The target was a DUF3227 domain-containing protein from Candidatus Bathyarchaeota archaeon, possibly a single domain of it.

Target sequence: MKNKEFDEILLQVIEQSFAQIGRSMGKVVYHYLERDFSVSRKRIPMNTRTFSACLKAIFGEGTQVLIEMLIVEKLYAEIDTRLQTREDYNFSDYVKKARKIYITKK

Starting nanobody (VHH), numbered sequentially along the chain: QVQLQESGGGLVQAGGSLRLSCKASGIILSSGVMTWYRQAPGKERELVALIDKGGIAITVDSVKGRFTISRDNVQNTVYLEMNNLKPEDTAVYYCNAFNSRTRRKYWGQGTQVTVSS

Predicted starting complex, target first:
Amino acid sequence: MKNKEFDEILLQVIEQSFAQIGRSMGKVVYHYLERDFSVSRKRIPMNTRTFSACLKAIFGEGTQVLIEMLIVEKLYAEIDTRLQTREDYNFSDYVKKARKIYITKK
Amino acid sequence: QVQLQESGGGLVQAGGSLRLSCKASGIILSSGVMTWYRQAPGKERELVALIDKGGIAITVDSVKGRFTISRDNVQNTVYLEMNNLKPEDTAVYYCNAFNSRTRRKYWGQGTQVTVSS
Repeated sequence: MKNKEFDEILLQVIEQSFAQIGRSMGKVVYHYLERDFSVSRKRIPMNTRTFSACLKAIFGEGTQVLIEMLIVEKLYAEIDTRLQTREDYNFSDYVKKARKIYITKK
Repeated sequence: QVQLQESGGGLVQAGGSLRLSCKASGIILSSGVMTWYRQAPGKERELVALIDKGGIAITVDSVKGRFTISRDNVQNTVYLEMNNLKPEDTAVYYCNAFNSRTRRKYWGQGTQVTVSS
């Protein structure tokens, strides 16, 4: 139940972050993710490393990381948690930490 | 010490043009992603355009075709060329530098753009 709720929150936050850049951004990313990486949109929460690889392939590493941090900032705000930036964390690490925090809350 | 300084804002009539500049010191722009944000009164700060270290630019839908972001790595300066300005473009425009390795963000003080009808 809580894991499914978190997955939905993550997907919503990803969509909102793409929409801030352009309403077609999500459609393009999800298309390439499915075509080139065999991951459907709804499976992103279980495939965050693959999602990162897709963003890197589309945008390059610098922009990939910027987009990922926009998502992470919105995700942590949505679960009402203070974000502490760490150089040794990749996108998957931030999501895993947020999931654990969300699941252990009431 | 990192500093970003915007310039080029002002008052312009609808349909007019402005060119914003952001000069950086204390960082090398070629090592990060440079971004323009804007904030209208009573609204949240929103992304307008970004440009990566290789010169690949993204502009948001609301300004696509009207605004162009570019960078000059020799002068350590990023630009926002704004054409066909509309009253809804009225905002304070902020330059931002993002270091993808450290995840640090640096902000300028902002420059006011006012578009009158």

All structures and binding outcomes described here came from computational prediction, and none was measured.

The first round applied D52Q+R103Y to the starting binder, the initial baseline. D52, in CDR2, grazed target F59 and T63, while R103, in CDR3, lay against target M69 and T85 and hydrogen-bonded to the backbone of R86 and Y89. With these mutations, predicted binding fell sharply. The variant could not be placed reliably on the target. Tyrosine lacks arginine's reach and several hydrogen-bond donors, a plausible cause, although this round could not separate the two mutations.

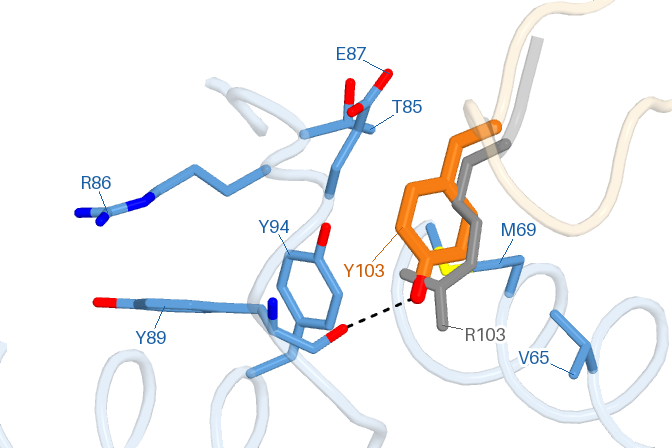
R103Y near target M69, R86 and Y89, with the old side chain in gray, the new one in orange and target residues in blue. Only one of the repeated predictions is pictured each time, with dashes for its possible hydrogen bonds; only those that persist from model to model count as bonds in the text.

Round 2 tested V33S+K105N. Binder V33, in CDR1, rested on target G62 and L66, and K105, in CDR3, formed a salt bridge with target E73. Versus the baseline, the pair was predicted to bind far worse. No dependable complex emerged. Serine may have covered the nonpolar patch poorly, though the asparagine could also have contributed.

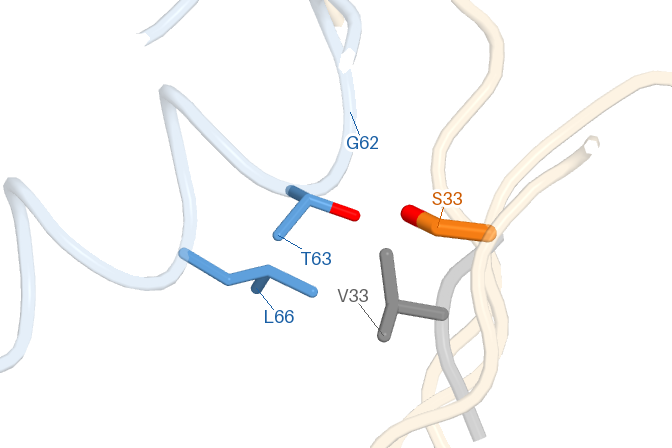
V33S beside target G62, T63 and L66.

In round 3, S100T+R101H altered CDR3, where S100 touched target V65 and R101 brushed target E87. The pair was predicted to reduce affinity. T100 contacted G62 as well as V65, and H101 stayed marginally in touch with E87. Crowding by the added methyl group, or loss of positive charge near the glutamate, may have been responsible.

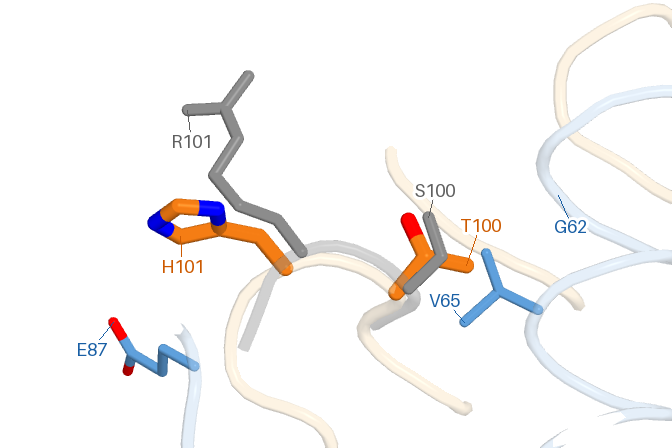
S100T+R101H with target G62, V65 and E87.

Round 4 introduced L50S+R103N, replacing a CDR2 leucine that lay against target T63 and the arginine that reached the target's R86 to Y89 loop. The resulting binder fell far short of the baseline in prediction. Its position was uncertain. Both side chains had become shorter, probably leaving a gap at T63 and the loop backbone out of reach.

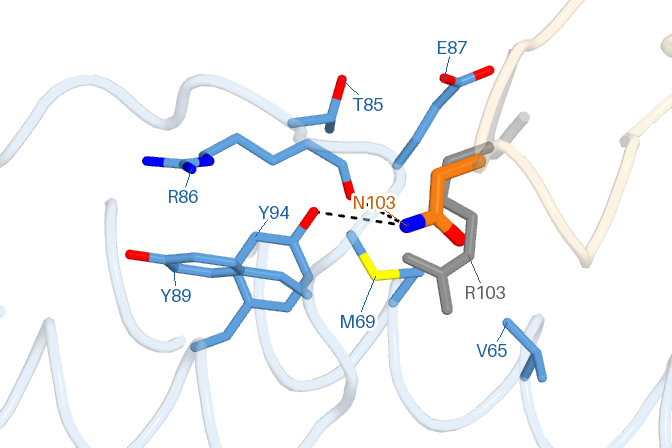
R103N among target M69, T85, R86 and Y89.

Round 5 combined D52Q+R101S, at binder positions that only skimmed target F59 and T63, and E87, respectively. Predicted binding went down. Q52 nevertheless hydrogen-bonded to T63 and to the backbone of F59 and T63, while S101 remained at the fringe of E87. Both replacements of R101 had now accompanied a decline, suggesting that its charge was useful. Since D52Q allowed a defined complex here, R103Y became the likelier cause of the first round's result.

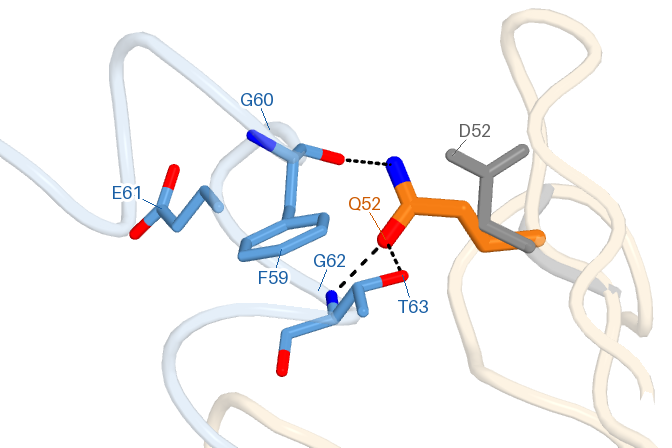
D52Q beside target F59, G62 and T63.

Round 6 examined F98P+R103Y in CDR3. F98 covered the target's hydrophobic V65, L66 and M69, and R103 shared M69. Relative to the baseline, much weaker binding was expected. No binding mode could be trusted. Proline may have distorted CDR3 and uncovered the patch, compounding the loss of arginine's hydrogen bonds.

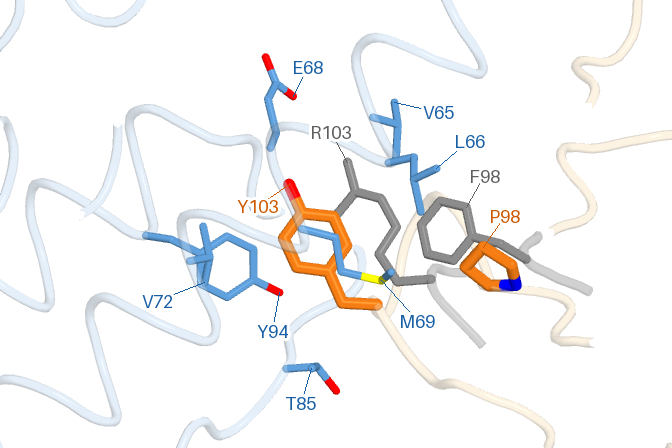
F98P+R103Y near target V65, L66, M69 and Y94.

In round 7, V33Y+F98Y changed two binder residues that met over target L66, with V33 also touching G62. The prediction classed the pair as strongly affinity-reducing. The binder found no convincing placement. Tyrosine was probably too bulky at 33, and at 98 it may have pressed a hydroxyl into nonpolar surroundings.

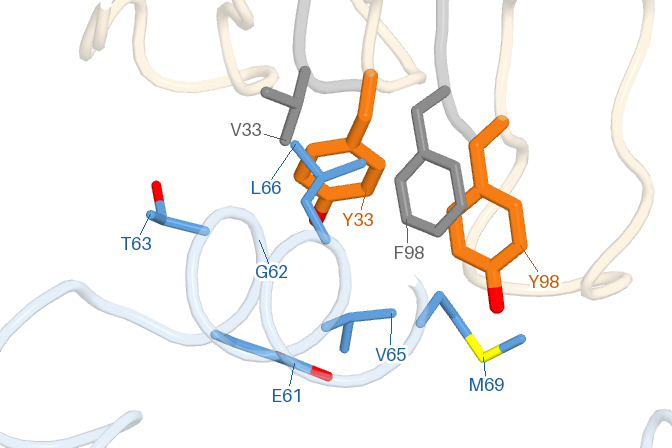
V33Y+F98Y with target G62, V65, L66 and M69.

Round 8 tested G54N+F98L. G54, in CDR2, had no lasting contact with the target, whereas F98 spanned target V65, L66 and M69. This binder outperformed the baseline in prediction and replaced it. L98 kept V65 and L66 but released M69, and N54 stayed clear of the target. A smaller, branched hydrocarbon may have fitted the helix better than a ring, although an indirect effect of N54 could not be excluded.

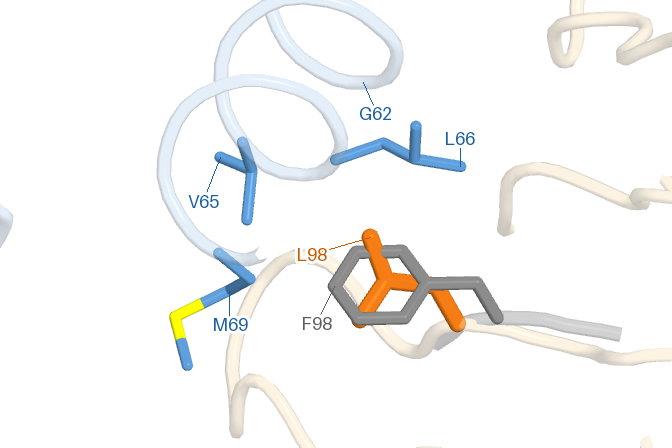
F98L against target V65, L66 and M69.

Round 9 applied L98F+T102E to the new baseline, in which L98 touched target V65 and L66 and T102 touched target E87. Computed binding dropped steeply. The complex was poorly defined. Because the starting binder had accommodated phenylalanine, suspicion fell mainly on E102, whose negative charge would have faced that of E87.

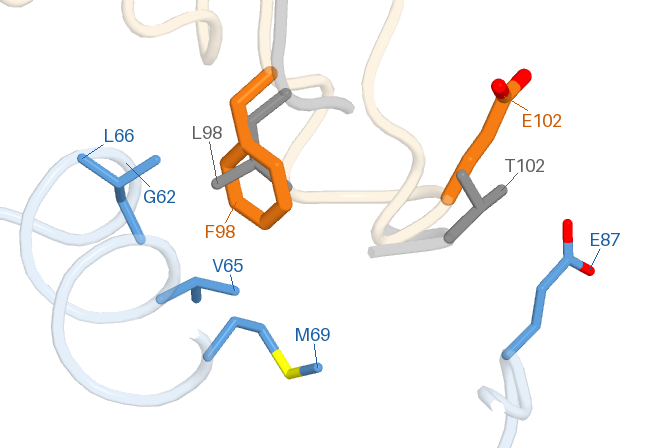
L98F+T102E near target V65, L66, M69 and E87.

Round 10 introduced L98Y+K105Y, replacing the leucine on target V65 and L66 and the lysine paired with target E73. Against the baseline, the variant was predicted to bind far worse. No reliable arrangement was found. Tyrosine at 98 again seemed ill suited to the hydrophobic patch, and a second ring nearby may have added crowding.

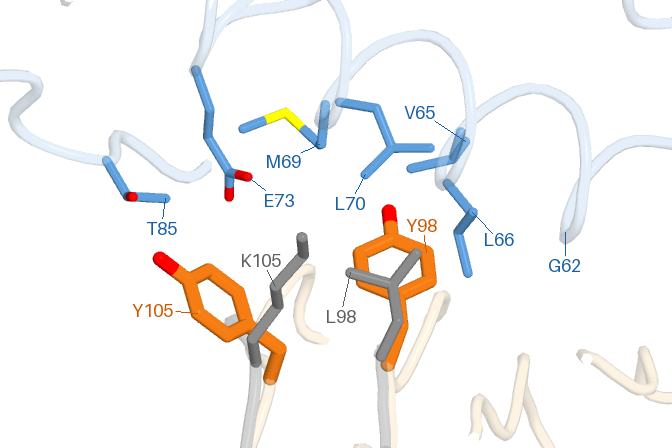
L98Y+K105Y laid onto the earlier design's pose, with target V65, L66, M69 and E73.

In round 11, V33T+T35L altered CDR1, where V33 contacted target G62 and L66 and T35 just reached L66. The pair was scored as a large loss of predicted affinity. The binder's placement was unresolved. Threonine has nearly the shape of valine, so its polarity, or the extra bulk of L35, was the likely problem.

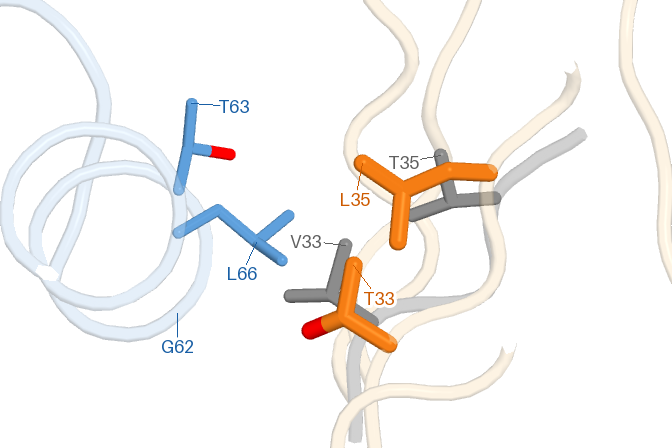
V33T+T35L beside target G62, T63 and L66.

Round 12 examined L98K+R103K. L98 lay on target V65 and L66, and R103 now touched target V65 and M69 and hydrogen-bonded to the Y89 backbone. The binder with both lysines was predicted to underperform the baseline by a wide margin. It lacked a credible docking position. K98 would have put a charge on a hydrophobic surface, so the round could not show whether lysine was tolerated at 103.

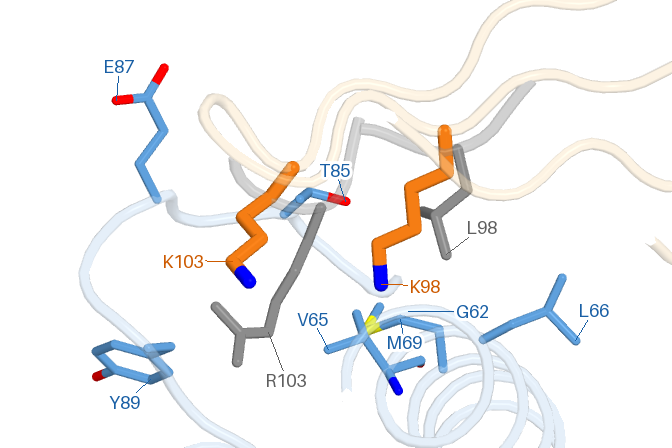
L98K+R103K laid onto the earlier design's pose, with target V65, L66, M69 and Y89.

Round 13 combined D52G+S100R. Binder D52 lightly touched target F59 and T63, and S100 sat against target V65. With these mutations, modelled binding declined greatly. No well-defined complex resulted. Arginine may not have fitted the space serine occupied, and glycine may have loosened CDR2.

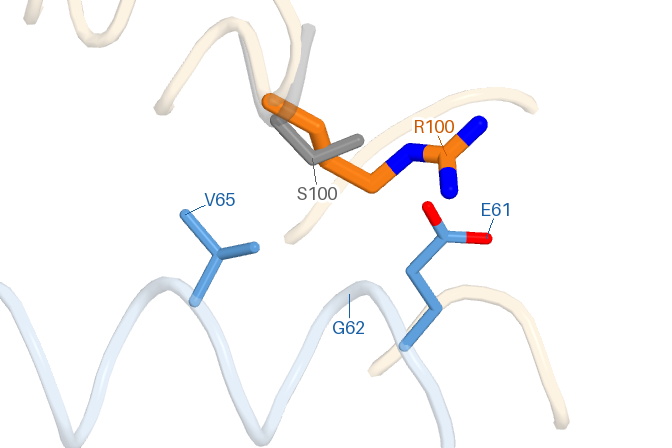
S100R near target E61, G62 and V65.

Round 14 tested S100G+R103I, at two CDR3 positions that shared target V65, with R103 also bonded to the Y89 backbone. Compared with the baseline, predicted binding was far poorer. The orientation was indeterminate. Isoleucine's side chain could not supply that hydrogen bond, and glycine probably gave up the V65 contact while making the loop more flexible.

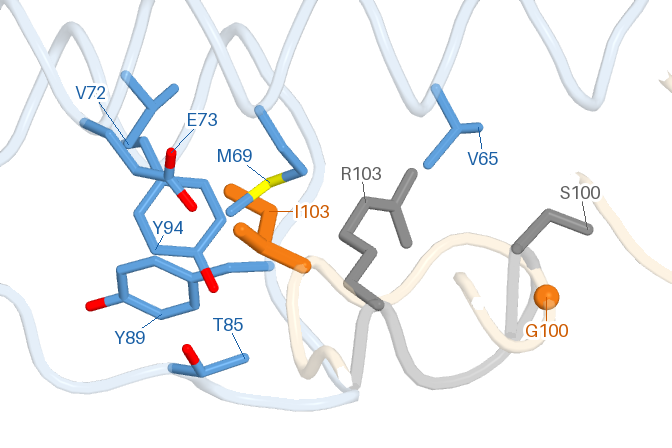
S100G+R103I laid onto the earlier design's pose, with target V65, M69 and Y89.

In round 15, V33R+T35D replaced the binder residues at target G62 and L66. The pair was predicted to be strongly affinity-reducing. The binder shifted, with R33 forming a salt bridge to target E73 and D35 making no persistent contact. Binder L50 left target T63, I58 moved from target F59 to I21, and L47 moved from target I21 to Q20. The charges apparently could not settle on the nonpolar patch, and the new bridge did not compensate.

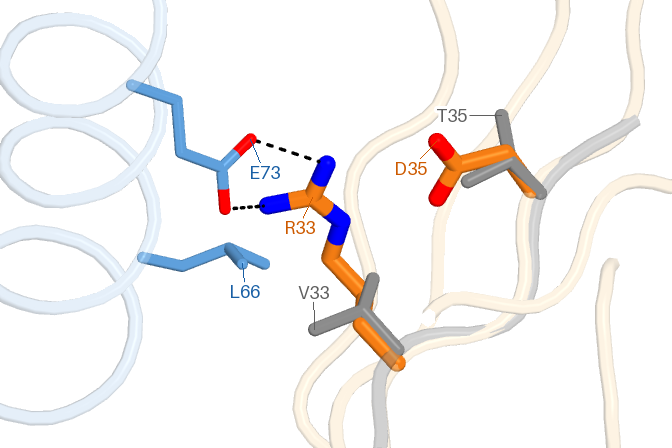
V33R+T35D with target L66 and E73, the old binder laid onto the new pose.

Round 16 introduced G32Y+K105Q. G32, in CDR1, had no consistent target contact, and K105 held the salt bridge to target E73. The variant surpassed the baseline in prediction and was carried forward. Y32 did not engage the target, Q105 only grazed E73, and binder R103 exchanged target M69 for N90. The bridge was evidently dispensable, which pointed toward V33S and L98Y in rounds 2 and 10. The contacts did not explain the gain.

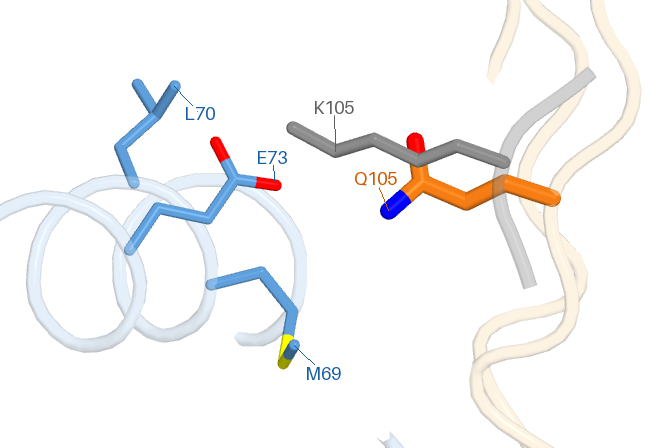
K105Q near target M69, L70 and E73.

Round 17 applied S100E+T102V to the binder residues touching target V65 and E87, respectively. Expected binding fell heavily. No trustworthy complex was obtained. Glutamate would have brought bulk and negative charge near target E61 and E87, while valine removed a hydroxyl beside E87, and either could have mattered.

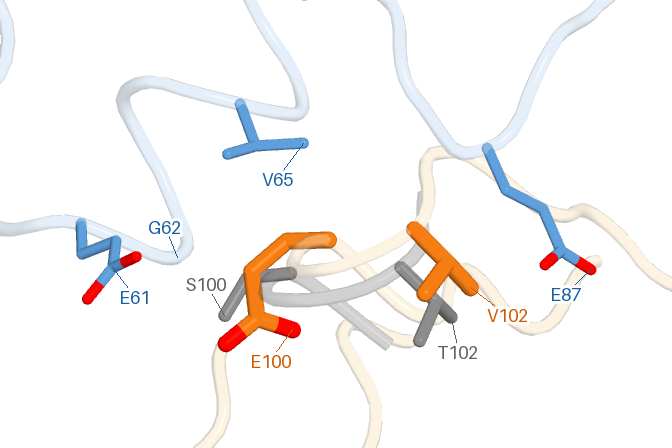
S100E+T102V with target E61, V65 and E87.

Round 18 examined K53E+I58L in CDR2, where K53 skimmed target E61 and I58 rested on target F59. Versus the baseline, the pair was predicted to bind better, and it became the new baseline. L58 retained F59, and E53 lightly touched G62. Leucine may have fitted the aromatic ring more comfortably, but the contacts changed too little to credit either mutation.

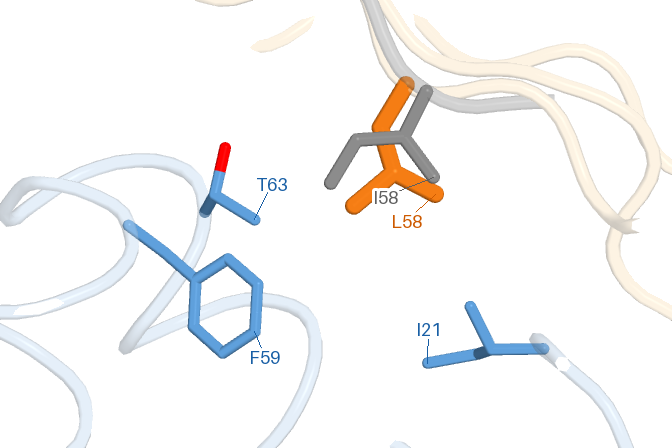
I58L beside target I21, F59 and T63.

Round 19 tested D52N+I56S. Binder D52 was marginally in contact with target F59 and T63, and I56 had no regular partner. The pair was affinity-neutral in prediction, so the baseline stayed. N52 hydrogen-bonded to T63, and S56 remained unengaged. Binder V33 and L58 gained target L66 and I21, respectively, but binder E44 lost its salt bridge to target K74, and these changes may have offset one another.

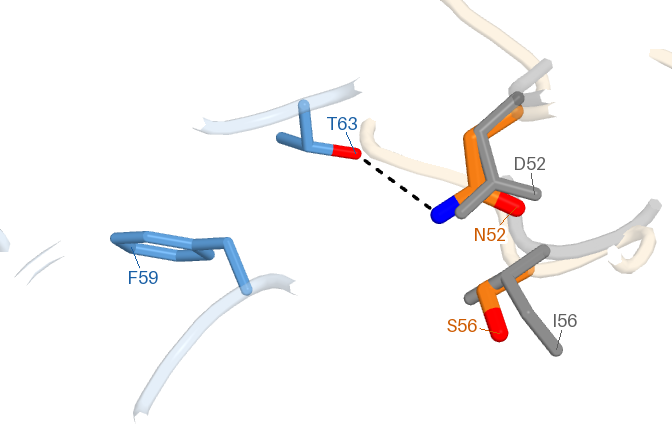
D52N+I56S near target F59 and T63.

The best design was therefore that of round 18, carrying G32Y+K53E+G54N+I58L+F98L+K105Q. It was predicted to bind far better than the starting binder, with a confidently modelled interface.

Final sequence: QVQLQESGGGLVQAGGSLRLSCKASGIILSSYVMTWYRQAPGKERELVALIDENGIALTVDSVKGRFTISRDNVQNTVYLEMNNLKPEDTAVYYCNALNSRTRRQYWGQGTQVTVSS

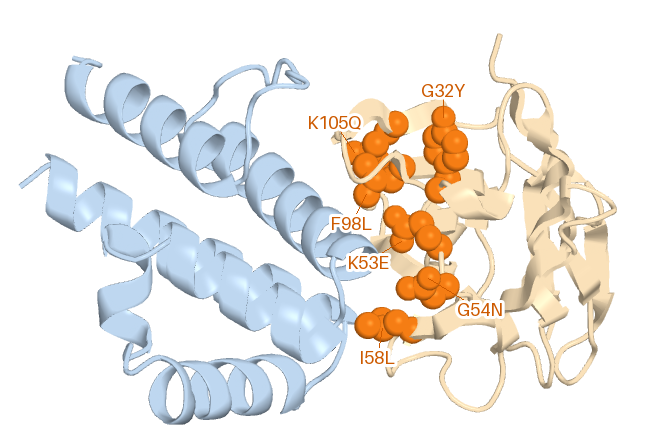
The final complex, with the target in pale blue, the binder in pale orange and side chains that differ from the start as orange spheres.

Overall, the predictions favored compact, mostly nonpolar side chains along the target helix bearing G62, T63, V65 and L66. Binder V33, T35, L50 and L98 covered this surface, with a small serine at 100 against V65. Binder L58 met target F59, while framework L47 and V60 met I21 and Y37 met L70. Around this core, binder R103 reached the target's Y89 backbone and E68, T102 and R104 engaged E87, and neutral Q105 hydrogen-bonded to E73 in the final model. Binder D61 bonded to the backbone of target I21 and R23, and E44 paired with K74, although these framework positions were never varied.

Because mutations always came in pairs, individual preferences remained inferences. The predictions favored keeping V33, S100, R101, T102 and R103, since every variant that changed one of them fared worse. They argued against polar, charged or bulky residues at 33, tyrosine, lysine or proline at 98, and negative charge facing target E87. Added hydrogen bonds or salt bridges did not ensure better predicted binding, and the favored designs all kept the hydrophobic core and the arginine at 103.